Student: The target is a bacterial ABC transporter family protein: MTTAPTPAVAPRPVVEIARLSKTFGTGATKVPALIDIDLTIGTGEVVGLIGPSGSGKSTLLNCIGCITEPDSGAIRLDGRAIFDGKWLIGDLRRLRLETIGFIFQFHNLLPFLSAWENVAIVRTLMGESPERAKARAMELLGYLQVDHRADALPSKLSGGEAQRVAIARALANEPRIILADEPTAALDSERAAIVIDLMKQVAIERNAAVIVVTHDEKIFSRLDRMVHLRDGRIVEVVSSRA

The starting minibinder is: DQFDLVFKNAPVISKFFPFYFGDGDSDDSAPLKISFTDEDGDRFLLVVRQDKKDKNILHMRLRDEKTGETYTGSYKEQ

Predicted structure:
């Protein structure tokens, strides 16, 4: 019996990780959260980090997000060397703002800001004028077909509308990498599929790599690749086939 | 009412803070400043600062720009 050919050459790399390791604690309480991780993720890919609690998937997401400092190894983001045994970037905050968009499980929209203000704040944090930040926010809300709700507070948004605003916020600074932490865990199968399909659309149309930390099995078939972690190691990489 | 809305939602602010303001290995993080206007047209400034000694604590100050009224509070992540 023969199977379909392996997918063609992987997209141009945006995330490159070599022999990345991280241990928490000291002495008898050491927890090796990541052990010799090698991973490459390309433009237009939606890749899942899969595994049980304690597998290292969240630690890996945080290292890629420049929140947690690895102990050793190397990270390159969008062709730039970010970490090689130590941080190579002096202003990690600015790097995160410029390069990384983040999508939270419960959206984490600031409840006292309107939809457009939630998107615009990511640009004003970069020093952009309020007028230009609003114009860009409105453009992104239009792209995500939620601009008719631009002035609404999050409490007035449906779950789908809030999700689209959260995605617009993640896109605000034209990131090359989008990190999503359990974005479908609270959703039924229909809604989860809509979210992942939207992330796939965004990955292609905005030339980004999307990394989803998840244990939500109902979306596995919609991911381009599943990277399985266990006890701090990558144990399997599975490509999805349509 | 804005004071209640902001401070009741300190957990949301706490989850938002690390990704856009993050404490990495750099020196003291600069305060997060958010200006906004409520539904009645009143303008506010929220300033959020991480505690210098316990990074799980956030200090928040909200100022009504019209009246000068100021409210402060602190939130500790459990």
């Amino acid at each position: 019996m023969t199977t379909a050919p392996t997918p063609a050459v992987a997209p141009r790399p945006v995330v490159e990780i070599a022999r990345l390791s991280k241990t928490f604690g000291t002495g008898a309480t050491k927890v090796p959260a990541l052990i010799d991780i090698d991973l490459t993720i390309g433009t237009g890919e939606v890749v899942g980090l899969i595994g049980p609690s304690g597998s290292g998937k969240s630690t890996l997401l945080n290292c890629i997000g420049c929140i947690t400092e690895p102990d050793s190894g190397a990270i390159r983001l969008d062709g730039r060397a970010i970490f090689d045994g130590k941080w190579l970037i002096g202003d990690l905050r600015r790097l995160r703002l410029e390069t990384i968009g983040f999508i939270f499980q419960f959206h984490n929209l600031l409840p006292f800001l309107s939809a457009w203000e939630n998107v615009a704040i990511v640009r004003t944090l970069m020093g952009e004028s309020p007028e230009r930040a609003k114009a860009r926010a409105m453009e992104l809300l239009g792209y995500l077909q939620v601009d008719h709700r631009a002035d609404a507070l999050p409490s007035k948004l449906s779950g789908g509308e809030a999700q689209r605003v959260a995605i617009a916020r993640a896109l605000a600074n034209e990131p090359r990498i989008i990190l999503a932490d359990e974005p479908t865990a609270a959703l039924d199968s229909e809604r989860a599929a809509i979210v992942i399909d939207l992330m796939k659309q965004v990955a292609i149309e905005r030339n980004a790599a999307v990394i989803v930390v998840t244990h939500d099995e109902k979306i596995f078939s919609r991911l381009d690749r599943m990277v399985h972690l266990r006890d701090g190691r990558i144990v399997e990489v599975v490509s999805s086939r349509a | 009412d804005q004071f209640d809305l902001v401070f009741k939602n300190a957990p949301v602010i706490s989850k938002f803070f690390p990704f856009y303001f993050g404490d990495g290995d750099s020196d003291d993080s600069a305060p997060l400043k958010i200006s906004f206007t409520d539904e009645d047209g009143d303008r506010f400034l929220l300033v959020v600062r991480q505690d210098k000694k316990d990074k799980n604590i956030l200090h928040m100050r909200l100022r009504d720009e019209k009246t000068g009224e100021t409210y402060t509070g602190s939130y500790k992540e459990q």

Tutor: All structures and binding changes here are computed predictions, not laboratory measurements.

Student: The first step combines V6W, P18D and Y20D. Is the predicted binding tighter or looser?

Tutor: Far looser, with no reliable pose. In the starting design, our template, helix residue Val6 rests on target Phe112, Pro18 grazes Ile67 and Arg96, and Tyr20 meets Leu97, Val122 and Leu125. Aspartate probably suits that last, oily patch poorly, but the three effects cannot be separated.

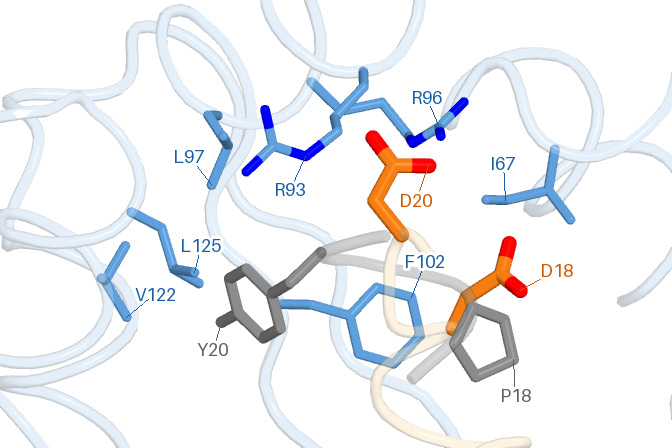
Y20D and P18D overlaid on the template's pose near target Arg96, Leu97 and Leu125, with old side chains gray, new ones orange and target residues blue. The close-ups each come from a single predicted structure, whose polar contacts are dashed; a bond that most other predictions lack is treated as absent in the text.

Student: How does F36E stack up against the template?

Tutor: Far behind in predicted binding, without a dependable pose. Phe36, on the binder's first strand, covers target Phe112 and Leu113. Glutamate offers a charge in place of a nonpolar ring, which likely explains the loss.

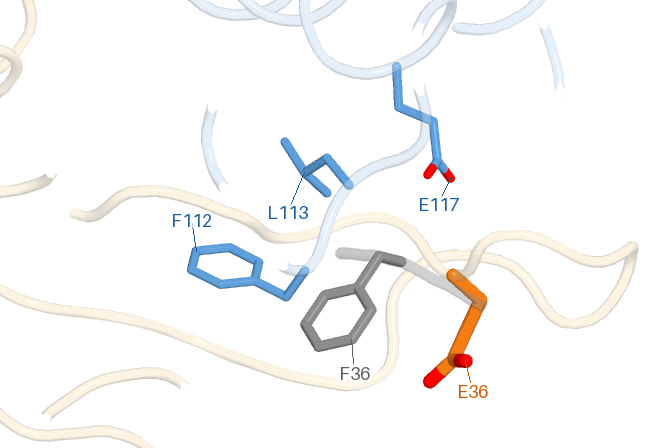
F36E beside target Phe112, Leu113 and Glu117.

Student: What do L32T, F36M and E39I do to recognition?

Tutor: Predicted recognition suffers badly, and no convincing complex forms. The template's Leu32 touches target Leu125, and its loop residue Glu39 touches Leu153. Methionine keeps position 36 nonpolar, so the ring's shape may matter, though either other mutation could be responsible.

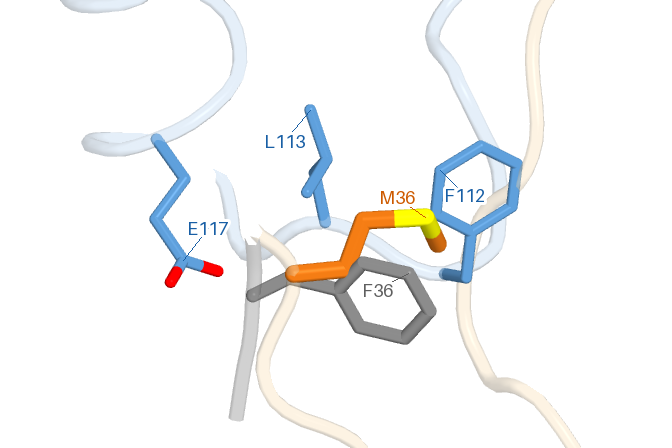
F36M overlaid on the template's pose near target Phe112 and Leu113.

Student: Is the effect of N9H, I34L and F36N positive, negative or null?

Tutor: Strongly negative for predicted affinity, leaving the pose uncertain. Binder Asn9 lies against target Pro111, while Ile34 fits against Phe112, Leu113 and Ile121. Leucine changes that shape, and a small polar asparagine at 36 plausibly covers the neighboring surface poorly.

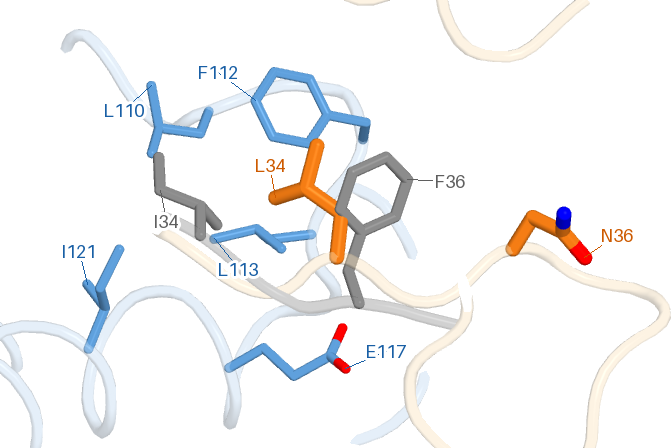
I34L and F36N overlaid on the template's pose near target Phe112, Leu113 and Ile121.

Student: Would V6A, F16W, Y20H and I34V help or hurt?

Tutor: They are predicted to hurt greatly, with no trustworthy pose. Binder Phe16 sits against target Leu110 and Arg169, where tryptophan may be too bulky. The other mutations shrink side chains on hydrophobic patches, so no single cause stands out.

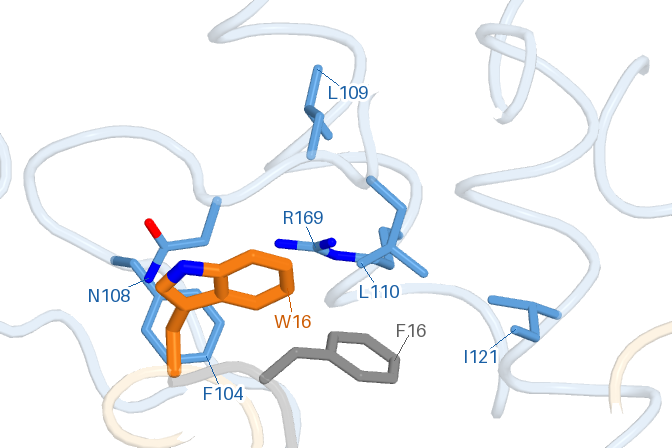
F16W overlaid on the template's pose near target Leu110, Ile121 and Arg169.

Student: Which way does F21M move binding?

Tutor: Upward, in the prediction. Phe21 in the binder's helix only brushes target Arg93 and Arg96, whereas Met21 settles against Arg93, perhaps because a flexible chain follows arginine's hydrocarbon stem more easily. Binder Phe16 also gains contact with target Ile121. This becomes the template.

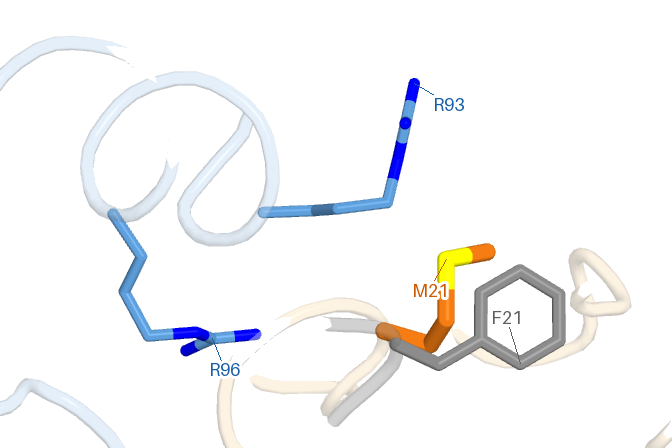
F21M beside target Arg93 and Arg96.

Student: With Q2I, V12T and A30P, is the binder tighter or looser?

Tutor: Tighter, as modelled, and all three carry forward. Binder position 2 still skims target Phe112, and Thr12 lies against Asn108 as valine does. The new contact is loop residue Pro30 against target Arg93. Proline may also steady the loop, but its contribution is not isolated.

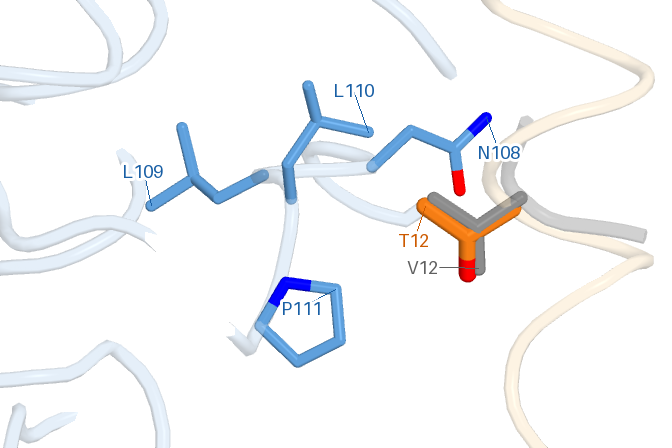
V12T beside target Asn108, Leu110 and Pro111.

Student: How does F3Y compare with the template?

Tutor: Roughly level in predicted binding. Neither ring at this binder helix position makes lasting contact with the target, so the added hydroxyl seems to have little to do. The template keeps Phe3.

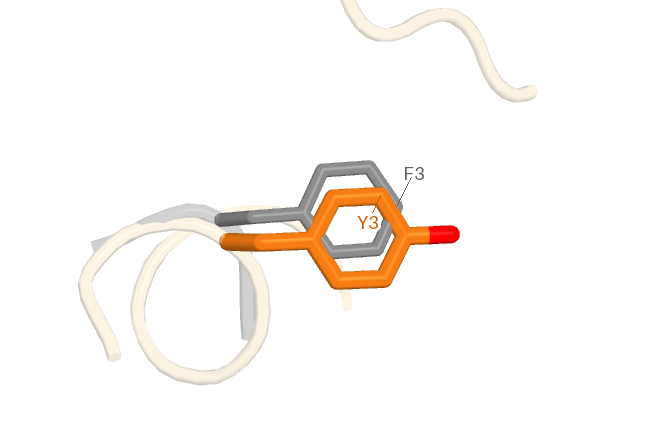
F3Y, with no target residue close enough to draw.

Student: How do F16W, Y20L, P30F and I34E affect recognition?

Tutor: Predicted recognition falls sharply, and the pose becomes unreliable. The template's Phe16 now meets target Leu110, Ile121, Leu125 and Arg169, while Tyr20 also reaches Phe104. Both rings change, as does the proline against Arg93. Glu34 also puts charge where isoleucine meets hydrophobic residues, one of several plausible causes.

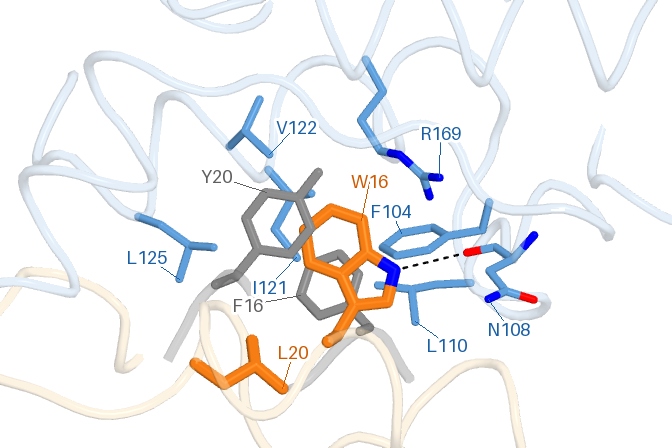
F16W and Y20L near target Leu110, Ile121, Val122 and Leu125.

Student: Are L5Y, K15I and G22D positive, negative or null together?

Tutor: Strongly negative for computed affinity. Yet binder Tyr5 keeps leucine's contacts with target Pro111 and Phe112 and adds a hydrogen bond to Pro111's backbone. Ile15 adds Phe104 to lysine's Asn108 contact, and Asp22 keeps glycine's backbone bond to Arg96. Binder Tyr20 loses Phe104, but the contacts hardly explain so large a drop.

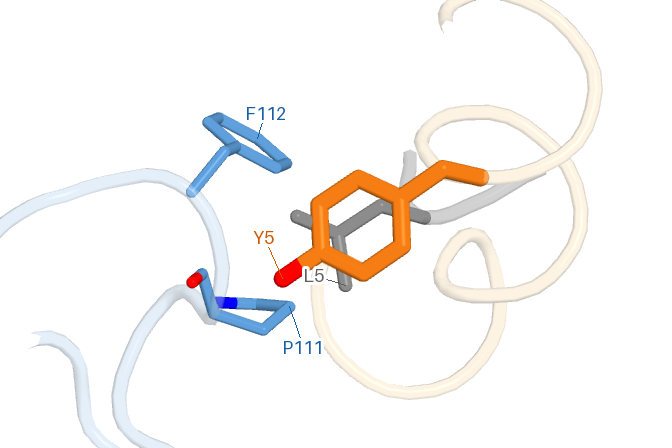
L5Y beside target Pro111 and Phe112.

Student: Would S14A, P18W, D23N and T37K help or hurt?

Tutor: They are predicted to help, and all four join the template. Their own contacts explain little: binder Ala14 stays clear of the target, Trp18 grazes Arg96, Asn23 skims Leu92, Arg93 and Arg96 as aspartate does, and Lys37 newly brushes Phe112. The benefit may be indirect, since binder Thr12 gains a backbone hydrogen bond to target Asn108 and Lys15 reaches Phe104.

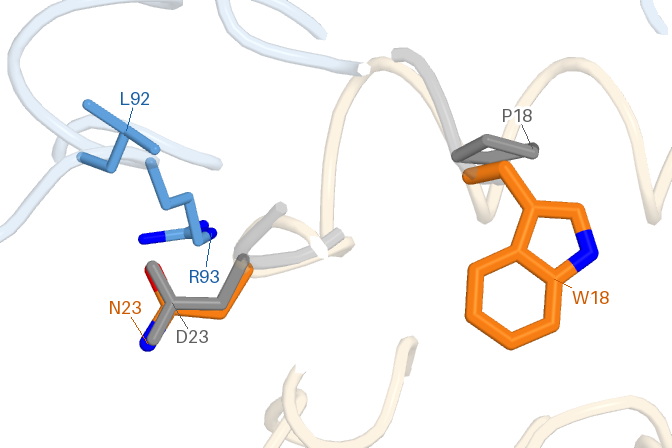
D23N and P18W near target Leu92 and Arg93.

Student: In which direction do F19E, D25K and E39V shift binding?

Tutor: Downward, by prediction. Phe19 in the binder's helix nestles among target Ile67, Arg96, Ile100, Phe102 and Phe104. Glutamate keeps the backbone bond to Arg96 but packs only against the phenylalanines. Lys25 removes a like-charge pairing with target Glu69 and touches Trp87, while Val39 nearly loses Leu153. Any electrostatic relief appears outweighed.

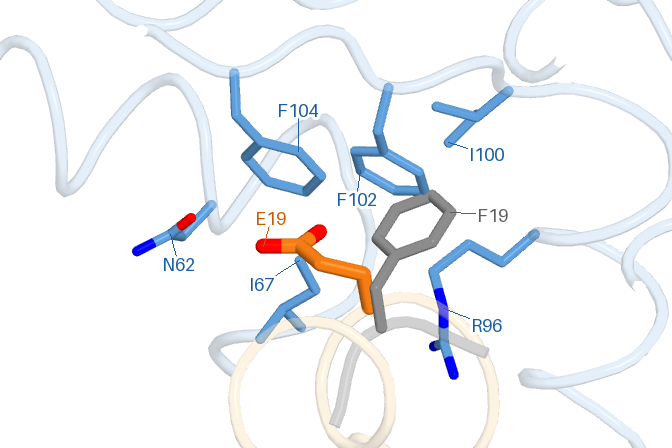
F19E near target Ile67, Arg96, Ile100, Phe102 and Phe104.

Student: Do F19L, Y20E and E39I give a tighter or looser binder?

Tutor: A looser one is predicted. Binder Leu19 is nonpolar, yet it too packs only against target Phe102 and Phe104. Glu20 gives up tyrosine's contact with Val122 and its backbone bond to Arg93, and Ile39 only skims Leu153. Reduced hydrophobic coverage is a reasonable explanation.

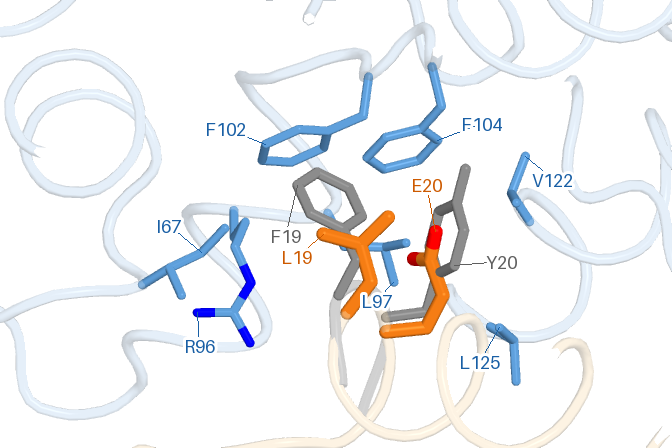
Y20E and F19L near target Leu97, Phe102, Phe104 and Leu125.

Student: Where do T12S, F19V, M21F and K37R stand against the template?

Tutor: Behind it in expected binding. Binder Ser12 still hydrogen-bonds to target Asn108, Phe21 keeps methionine's contacts with Arg93 and Leu125 while adding a backbone bond to Arg93, and Arg37 still grazes Phe112. Val19, however, no longer packs against Ile67, Arg96 or Ile100, making its smaller size a suspect.

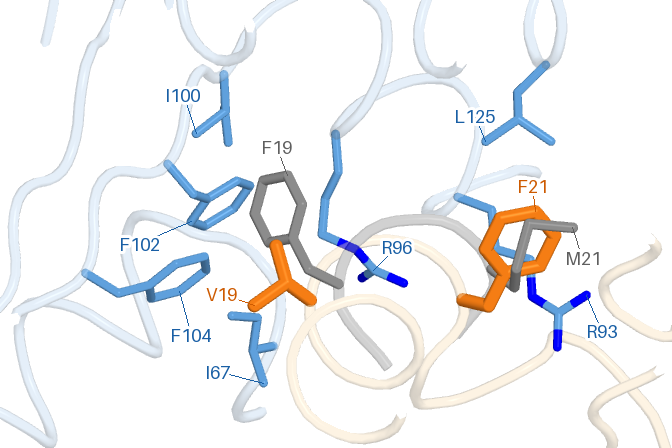
F19V and M21F near target Arg93, Ile100, Phe102 and Leu125.

Student: What happens to recognition with F16W, F19E, N23I and P30E?

Tutor: It suffers greatly in the prediction. Binder Trp16 keeps the hydrophobic contacts but loses target Arg169, and Glu19 retains only Phe104. Ile23 just brushes Arg96, while Glu30 gives up proline's close fit against Arg93. These losses may well add up.

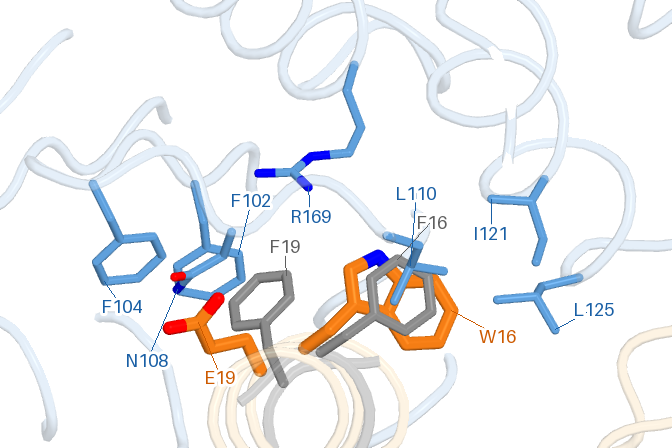
F16W and F19E near target Phe104, Leu110, Ile121 and Arg169.

Student: Is F19E alone positive, negative or null?

Tutor: Negative for predicted affinity. Binder Glu19 keeps target Ile67, Phe102, Phe104 and the backbone bond to Arg96, but loses packing against Arg96 and Ile100. Binder Thr12 and Tyr20 also lose their backbone bonds to target Asn108 and Arg93. This isolates a cost of replacing the ring, which seems to help seat the helix.

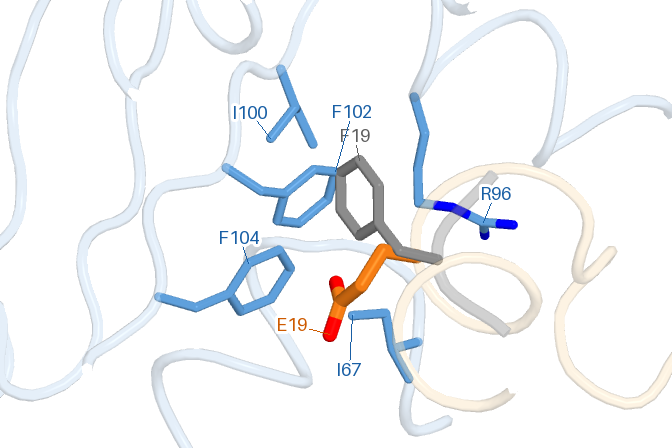
F19E near target Ile67, Arg96, Ile100, Phe102 and Phe104.

Student: Which design is best overall?

Tutor: The template carrying Q2I, V12T, S14A, P18W, F21M, D23N, A30P and T37K. Its modelled interface is confident, and it is predicted to bind far better than the start.

Its sequence is: DIFDLVFKNAPTIAKFFWFYMGNGDSDDSPPLKISFKDEDGDRFLLVVRQDKKDKNILHMRLRDEKTGETYTGSYKEQ

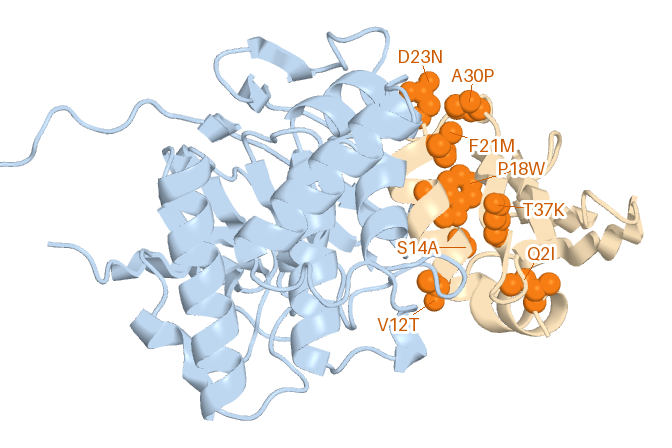
The final complex, with the target pale blue, the binder pale orange and side chains changed from the start as orange spheres.

Student: What does this target want from a binder?

Tutor: The predictions favor well-fitted nonpolar side chains across its hydrophobic surface. Single mutations support binder Phe36 against target Phe112 and Leu113, Phe19 among Ile67, Ile100, Phe102 and Phe104, and a flexible Met21 against Arg93. Combined mutations suggest, less firmly, keeping binder Phe16 by target Leu110 and Ile121, Tyr20 by Leu97, Val122 and Leu125, and Ile34 beside Phe112. At the edges, the favored design has polar Thr12 at target Asn108 and compact Pro30 at Arg93.

The predictions argue against putting acidic side chains on the hydrophobic patches or shrinking the rings at binder positions 19, 20 and 36. Every variant with tryptophan at 16 also fares poorly, though always alongside other mutations.